# Nanobody mutations at a polyketide cyclase surface

The site on this Actinomycetospora polyketide cyclase posed a mixed chemical problem. Its loops and helices presented nonpolar side chains, exposed backbone and several arginines, so a binder had to cover greasy surface while accommodating hydrogen-bonding groups and positive charge. All structures and binding outcomes here were computed, not measured.

Target sequence: MKESISIAAPVSTVVGVVSDLENPDRWANEAKAAEVQAHDADGRPSSIKVTLGAVGFRTTATYEVAYTDSSVTLTCSGDGGRLIRSSVITYEAAESGEGTELTMTSTMEVTVPVPEWGLERAMTRSARKNLESVRKDAEGAGGS

Starting nanobody: EVQLVESGGGLVQAGGSLRLSCVASGINLEKFLNAWYRQPPGNERDWVATIWGDGTLYADSVKGRFTVSRDNAKNTLYLQMNSLEPEDTATYYCWDGYDDIWGQGTLVTVSS

This is the structural model for those sequences.
Amino acid sequence: MKESISIAAPVSTVVGVVSDLENPDRWANEAKAAEVQAHDADGRPSSIKVTLGAVGFRTTATYEVAYTDSSVTLTCSGDGGRLIRSSVITYEAAESGEGTELTMTSTMEVTVPVPEWGLERAMTRSARKNLESVRKDAEGAGGS
Amino acid sequence: EVQLVESGGGLVQAGGSLRLSCVASGINLEKFLNAWYRQPPGNERDWVATIWGDGTLYADSVKGRFTVSRDNAKNTLYLQMNSLEPEDTATYYCWDGYDDIWGQGTLVTVSS
């Protein structure tokens, strides 16, 4: 799935919100519980263990995290419990006028066959809620 | 504690029917993916059917013969099996997406 939102805040502010994986429950609606497992050389979380509950199952998965100046990518390829075969989540921020266009992309392979339309709908709904929460946090911090 | 308990298995003649039940406690089946799997003797556990909300999905080998359903008031998952064949002989397992939870299984034997 792929969803976008316009945010009235600078790219650096928006990336700062989605990079805050010490306290992801402020903006990530799917994160029921989170525990940072490791930090990168800049002191940012590079591995997090999260309990997911937004897309028809509840399971614990470990995501590896990579950052750029404009993006955060979370990848689960080995420790998604027995329910998640693979998952890639990317938040990418781009300048758009005086604000930011934030795009979330997400792919997920699960070990249980599911109605494809149901999984896509649940992921899209979760993504929209996340993007709205990021917008609220970023615009509040930006004073807009 | 979460439990899934299957029942309704037994010996049946080819062409016959059985209804399996899976009663859940400690979780609400409606909130999560529910599935039936089966393990034929000496083989791996194979997916049979999934129910999620109003949607259902079936393995090709059972499509048109098996129906998965759920009674939310009883917190019970069902598998109606019609036109049974000897190849349907297996231990049948109930599954729920709440942290990959399995029942203990119920044996179905289909004789020719």
């Amino acid at each position: 799935m792929k969803e976008s939102i316009s945010i009235a805040a600078p790219v650096s502010t928006v990336v700062g919100v989605v990079s805050d994986l010490e306290n992801p429950d402020r903006w990530a609606n799917e994160a029921k519980a989170a525990e940072v497992q490791a930090h990168d050389a800049d002191g940012r979380p590079s591995s997090i263990k999260v309990t997911l509950g937004a897309v028809g199952f509840r399971t614990t998965a470990t995501y590896e995290v990579a950052y750029t100046d404009s993006s955060v990518t979370l990848t689960c390829s080995g420790d998604g419990g027995r329910l998640i075969r693979s998952s890639v989540i990317t938040y990418e921020a781009a300048e758009s006028g005086e604000g930011t266009e934030l795009t979330m992309t997400s792919t997920m392979e699960v070990t249980v066959p599911v109605p494809e339309w149901g999984l896509e709908r649940a992921m899209t709904r979760s993504a929209r809620k996340n993007l709205e929460s990021v917008r609220k946090d970023a615009e509040g911090a930006g004073g807009s | 504690e979460v439990q899934l308990v299957e029942s309704g298995g037994g010996l049946v003649q080819a062409g016959g029917s059985l209804r399996l039940s899976c009663v859940a406690s400690g979780i609400n089946l409606e909130k999560f993916l529910n599935a039936w799997y089966r393990q034929p003797p000496g083989n791996e556990r194979d997916w049979v059917a999934t129910i999620w909300g109003d949607g259902t999905l079936y393995a090709d080998s059972v499509k048109g013969r098996f129906t998965v359903s759920r009674d939310n008031a009883k917190n019970t998952l069902y598998l109606q099996m019609n036109s049974l064949e000897p190849e349907d002989t297996a231990t049948y397992y109930c599954w729920d997406g709440y942290d990959d939870i399995w029942g203990q299984g119920t044996l179905v034997t289909v004789s020719s």

Residues are numbered sequentially along each chain, not by an antibody scheme. Each step mutated the reference, the best nanobody up to that point, which was retained unless a variant outranked it.

## Step 1: Gly97Lys and Asp100Asn

Gly97Lys with Asp100Asn was predicted to be severely damaging. In the binder's CDR3, Gly97 had shared a backbone hydrogen bond with target Arg58, and Asp100 a salt bridge with target Arg82. The variant could not be placed reliably, but adding positive charge and removing negative charge probably suited these arginines poorly.

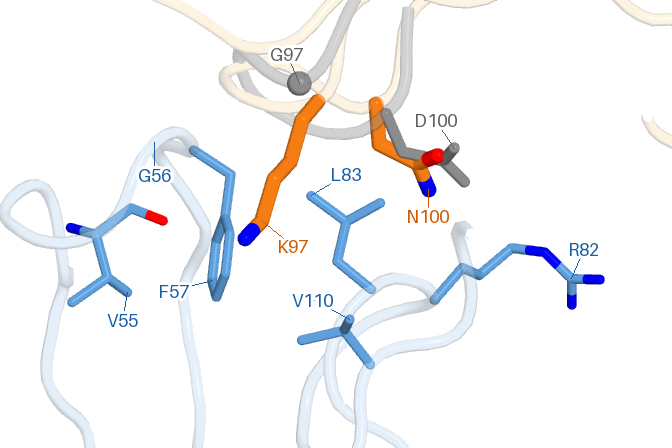
Gly97Lys and Asp100Asn overlaid on the reference pose near target Phe57, Arg82 and Leu83, with old side chains gray, new ones orange and target residues blue. Only one of the repeated predictions is pictured each time, with dashes for its possible hydrogen bonds; the discussion ignores those that don't recur across predictions.

## Step 2: Thr50Tyr and Tyr98Phe

The Thr50Tyr and Tyr98Phe variant ranked far worse. Thr50, in CDR2, had hydrogen-bonded to the backbone of target Pro113, while binder Tyr98 lay against target Arg58. No dependable pose emerged; a bulky ring at 50 or the missing hydroxyl at 98 could have been responsible.

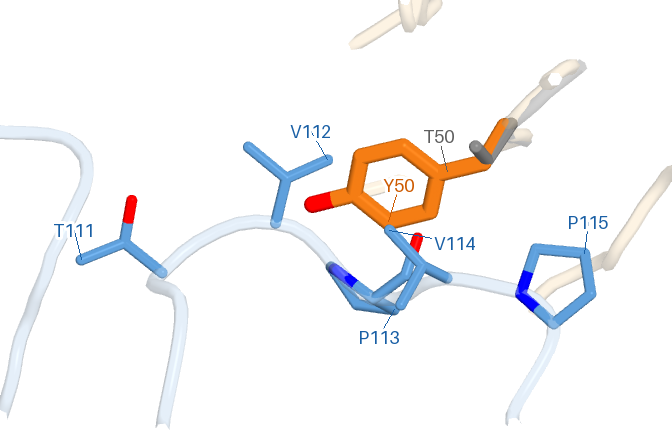
Thr50Tyr overlaid on the reference pose beside target Val112, Pro113 and Val114.

## Step 3: Gly97Leu and Asp99Thr

Gly97Leu plus Asp99Thr scored far below the reference. Both original residues had paired their backbones with target Arg58. The variant's placement was uncertain, though leucine may have crowded this close approach.

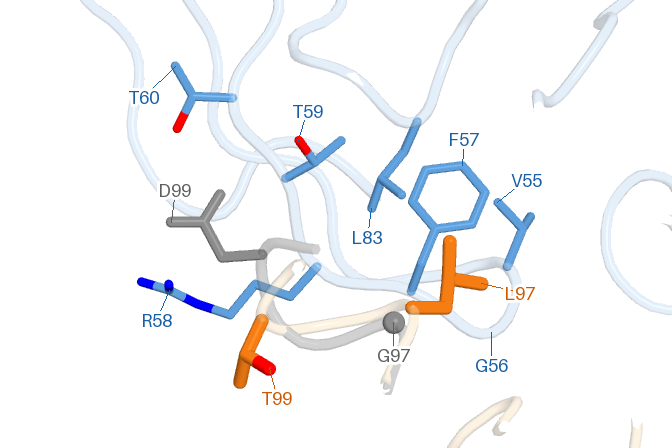
Gly97Leu and Asp99Thr overlaid on the reference pose near target Phe57, Arg58 and Thr59.

## Step 4: Trp52Asn and Tyr98Gln

Trp52Asn and Tyr98Gln gave what was expected to be a much weaker binder, with no trustworthy pose. Trp52, in CDR2, had covered target Val55, Gly56, Val114, Gly118, Leu119 and Ala122. Polar asparagine plausibly suited that nonpolar patch badly, but the ring against target Arg58 was removed too.

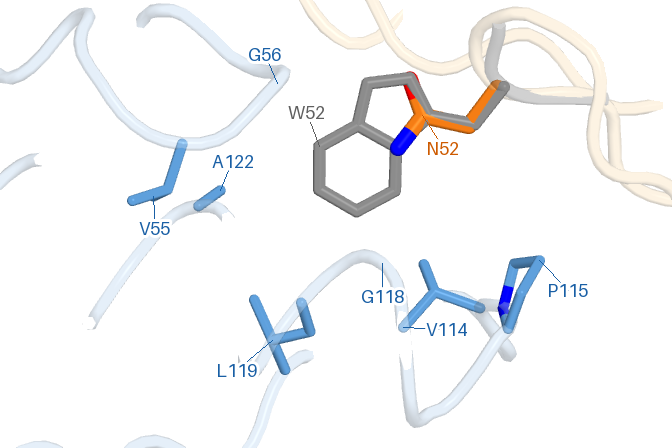
Trp52Asn overlaid on the reference pose among target Val55, Val114, Leu119 and Ala122.

## Step 5: Asp99Ile and Asp100Thr

Together, Asp99Ile and Asp100Thr were predicted to be very harmful. The aspartates had engaged target Arg58 and Arg82, respectively. The complex became uncertain, perhaps because CDR3 lost two negative charges facing a basic surface.

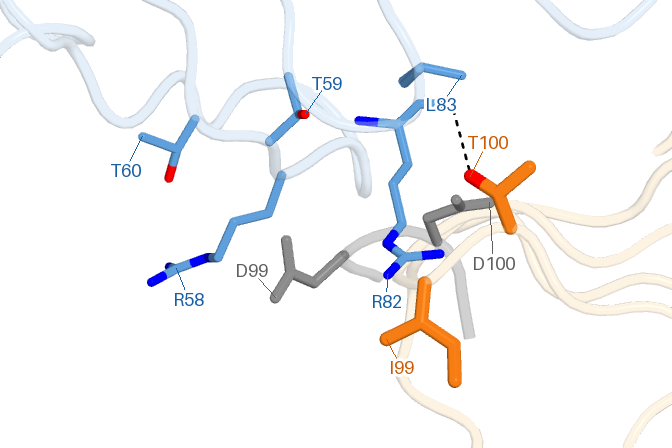
Asp99Ile and Asp100Thr near target Arg58, Arg82 and Leu83.

## Step 6: Trp95Gln

Trp95Gln ranked worse. This CDR3 tryptophan had rested on target Leu83 and Val112, which a smaller, polar glutamine would presumably cover less well. The variant yielded no reliable pose to confirm this.

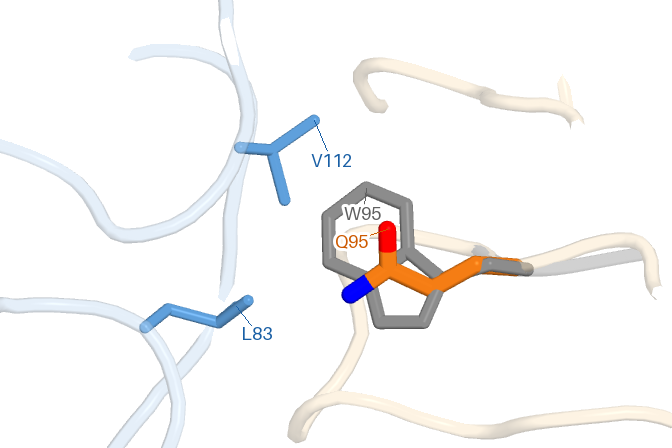
Trp95Gln beside target Leu83 and Val112.

## Step 7: Gly97Tyr

Gly97Tyr alone was predicted to be highly damaging, and its binding mode was unresolved. As with lysine and leucine, a large side chain probably did not fit where the binder's backbone approached target Arg58.

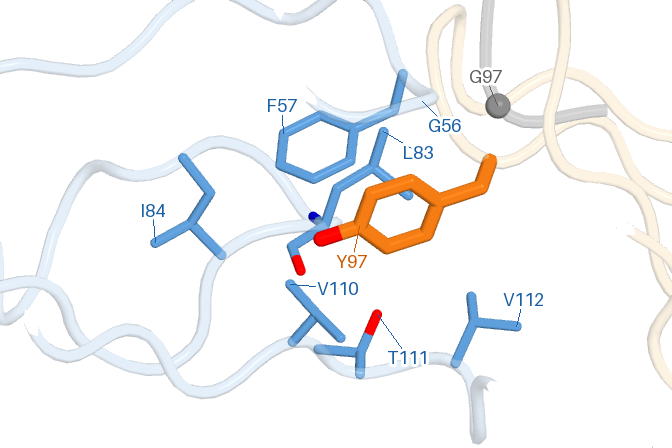
Gly97Tyr overlaid on the reference pose near target Phe57, Leu83 and Val112.

## Step 8: Gly55Arg

Gly55Arg scored below the reference. The CDR2 glycine had only grazed target Pro115 and Trp117. Arginine packed against both but approached target Arg121, and repulsion may have outweighed that gain. Elsewhere, binder Phe32 lost target Phe57, and binder Asp99 exchanged its backbone bond to target Arg58 for a salt bridge.

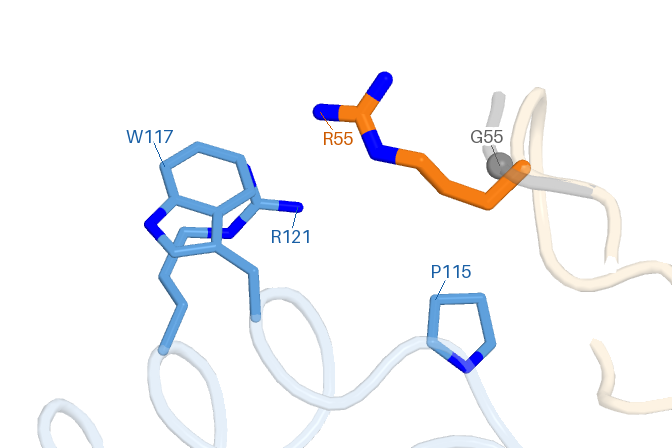
Gly55Arg near target Pro115, Trp117 and Arg121.

## Step 9: Phe32Asn and Trp52Leu

Phe32Asn with Trp52Leu was predicted to be advantageous and became the reference. In CDR1, Phe32 had contacted target Gly56 and Phe57, whereas asparagine merely brushed Gly56. Leu52 retained only target Gly118 and Leu119 from the tryptophan's patch. However, binder Thr50 gained packing against target Pro113 and Val114, and binder Asp54 formed a salt bridge with target Arg121. Smaller side chains may have let CDR2 settle differently, although CDR3 lost some contact and neither mutation was tested alone.

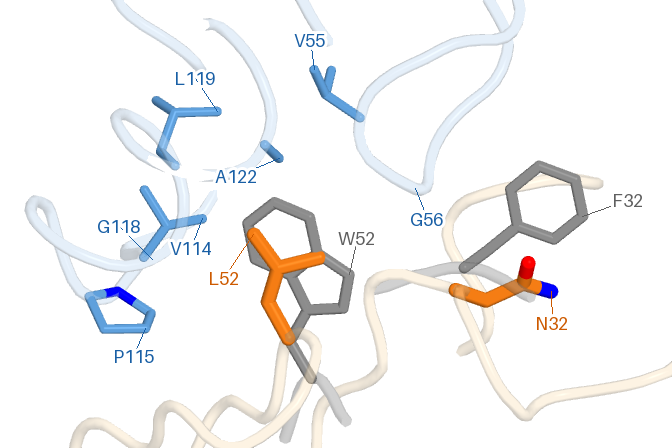
Phe32Asn and Trp52Leu with target Gly56, Val114, Gly118 and Leu119.

## Step 10: Leu57Ala

With Leu57Ala, the nanobody was expected to be a weaker binder. The CDR2 leucine had spanned target Pro113, Val114 and Pro115, while alanine reached only Pro115. Reduced nonpolar coverage was the likely cost.

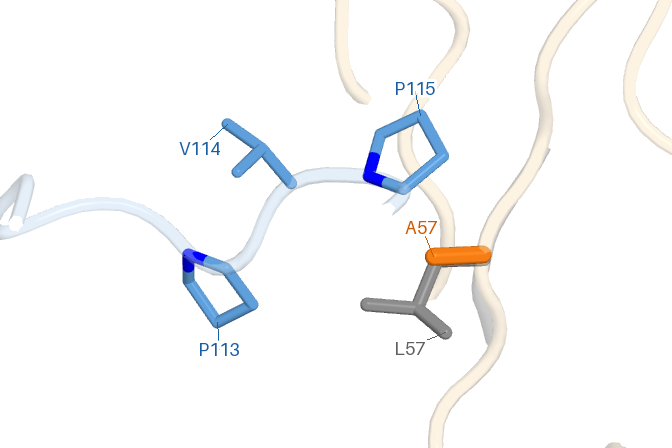
Leu57Ala against target Pro113, Val114 and Pro115.

## Step 11: Asp54Gly

Asp54Gly ranked better and was carried forward. The aspartate had leaned on target Trp117 and paired with Arg121; glycine scarcely touched either. Binder Leu52 gained target Val114, while binder Leu33 lost packing with target Gly56. These contacts did not clearly explain the gain, though glycine's flexibility may have eased the CDR2 turn.

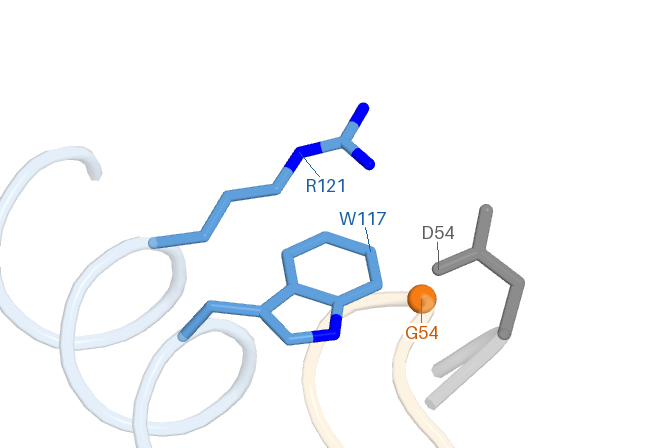
Asp54Gly beside target Trp117 and Arg121.

## Step 12: Lys31Glu and Gly97Ala

Lys31Glu and Gly97Ala were jointly predicted to be helpful, and both entered the reference. In CDR1, Lys31 had sat near the like-charged target Lys129, whereas glutamate formed a salt bridge with target Arg125. Gly97, by then hydrogen-bonded through its backbone to target Arg82, gave way to an alanine touching target Phe57, which binder Leu33 no longer contacted. Charge matching and a well-placed methyl could each have contributed.

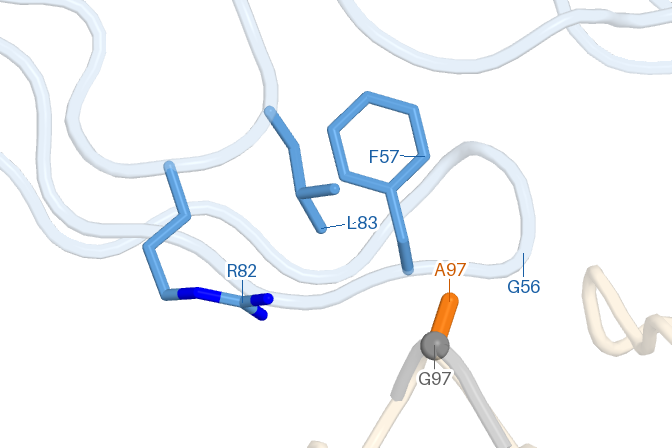
Gly97Ala near target Gly56, Phe57, Arg82 and Leu83.

## Step 13: Gly54Lys and Asp100Gly

Combining Gly54Lys with Asp100Gly ranked far worse. Lysine, like glycine, hardly met target Trp117, and Gly100 gave up the salt bridge to target Arg82. Binder Tyr98 gained a backbone bond to target Arg58, but binder Thr50 and Leu52 lost packing along the target's Val114–Pro115 segment. Either the lost charge pair or a disturbed CDR2 could explain the drop.

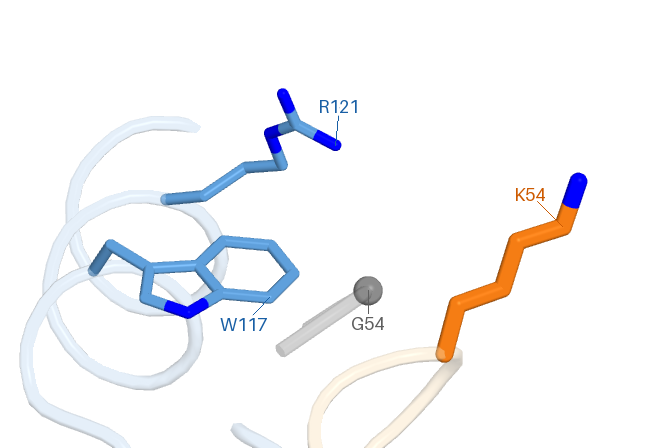
Gly54Lys beside target Trp117 and Arg121.

## Step 14: Gly54Tyr and Asp99Tyr

Gly54Tyr plus Asp99Tyr scored well below the reference, a large loss. Tyr54 only skimmed target Arg121, and Tyr99 found no lasting contact to replace the aspartate's salt bridge with target Arg58. Binder Tyr98 gained target Gly56, but binder Thr50 and Leu52 both lost target Val114, again suggesting a displaced CDR2.

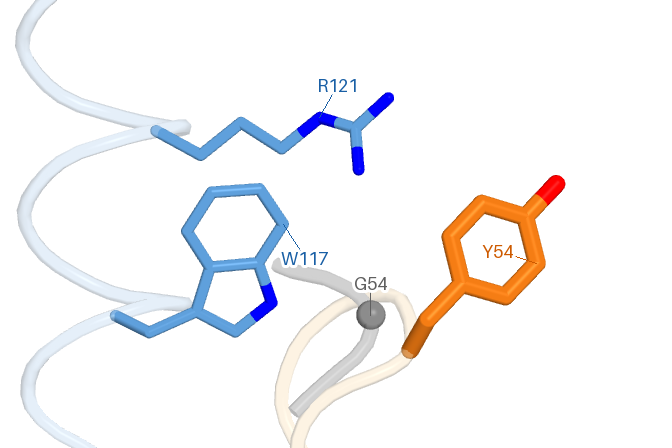
Gly54Tyr near target Trp117 and Arg121.

## Step 15: Asp99His

Asp99His was predicted to be tolerated, ranking about level, and was not adopted. Histidine made no stable contact, so the salt bridge to target Arg58 appeared dispensable. Binder Tyr98 gained target Gly56, while binder Asp100 lost packing against target Arg82.

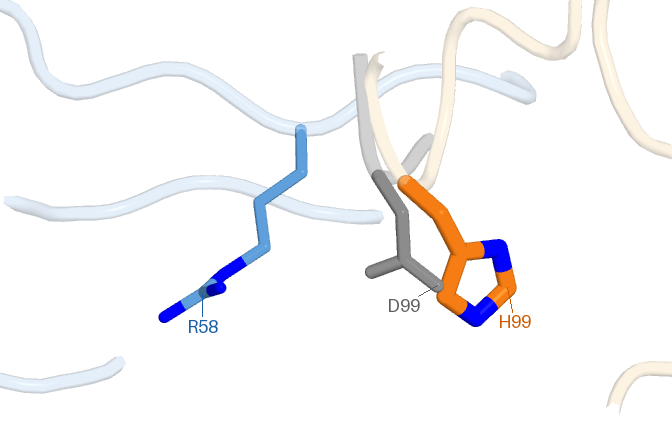
Asp99His beside target Arg58.

## Step 16: Leu52Trp and Gly54Asp

Restoring two starting residues through Leu52Trp and Gly54Asp was predicted to be strongly harmful. Tryptophan added a hydrogen bond to the backbone of target Val55 and reached Ala122, but lost leucine's contact with Pro115. Asp54 found no steady partner. Binder Thr50 also lost target Pro115, and binder Glu31 its salt bridge to target Arg125, suggesting that local gains came at the expense of the wider fit.

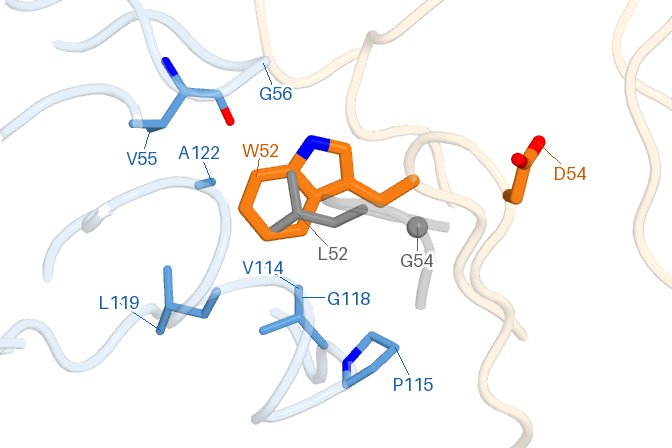
Leu52Trp and Gly54Asp with target Val55, Pro115, Leu119 and Ala122.

## The resulting design

The best design came from step 12 and carried Lys31Glu, Phe32Asn, Trp52Leu, Asp54Gly and Gly97Ala. It ranked far better than the start, with a confidently predicted interface.

Final nanobody: EVQLVESGGGLVQAGGSLRLSCVASGINLEENLNAWYRQPPGNERDWVATILGGGTLYADSVKGRFTVSRDNAKNTLYLQMNSLEPEDTATYYCWDAYDDIWGQGTLVTVSS

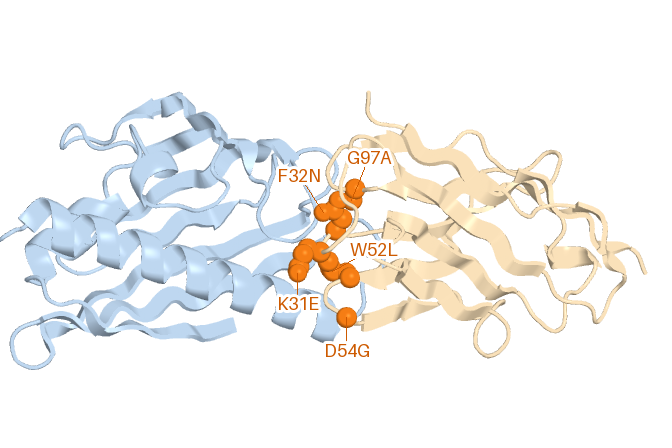
The final complex, with the target pale blue, the binder pale orange and side chains differing from the start as orange spheres.

## What the predictions favored

The predictions favored nonpolar coverage of the target's Val112–Pro115 loop. Binder Leu57 and Trp95 had the most direct support, since replacing either alone ranked worse. Binder Leu33, framework Trp47, Thr50 and Leu52 completed that cover, with Leu33 and Thr50 also hydrogen-bonding to the target backbone.

Around this core, the preferred design placed acidic Glu31 and Asp100 opposite target Arg125 and Arg82, although neither was tested alone. Binder Tyr98 lay against target Gly53, Phe57 and Arg58 and hydrogen-bonded to target Glu30, while position 99 accepted aspartate or histidine.

Small residues were favored elsewhere in the binder: glycine at 54 and 55, and glycine or alanine at 97. The predictions argued against bulk at 97, positive charge near target Arg121, and returning to tryptophan at 52 with aspartate at 54.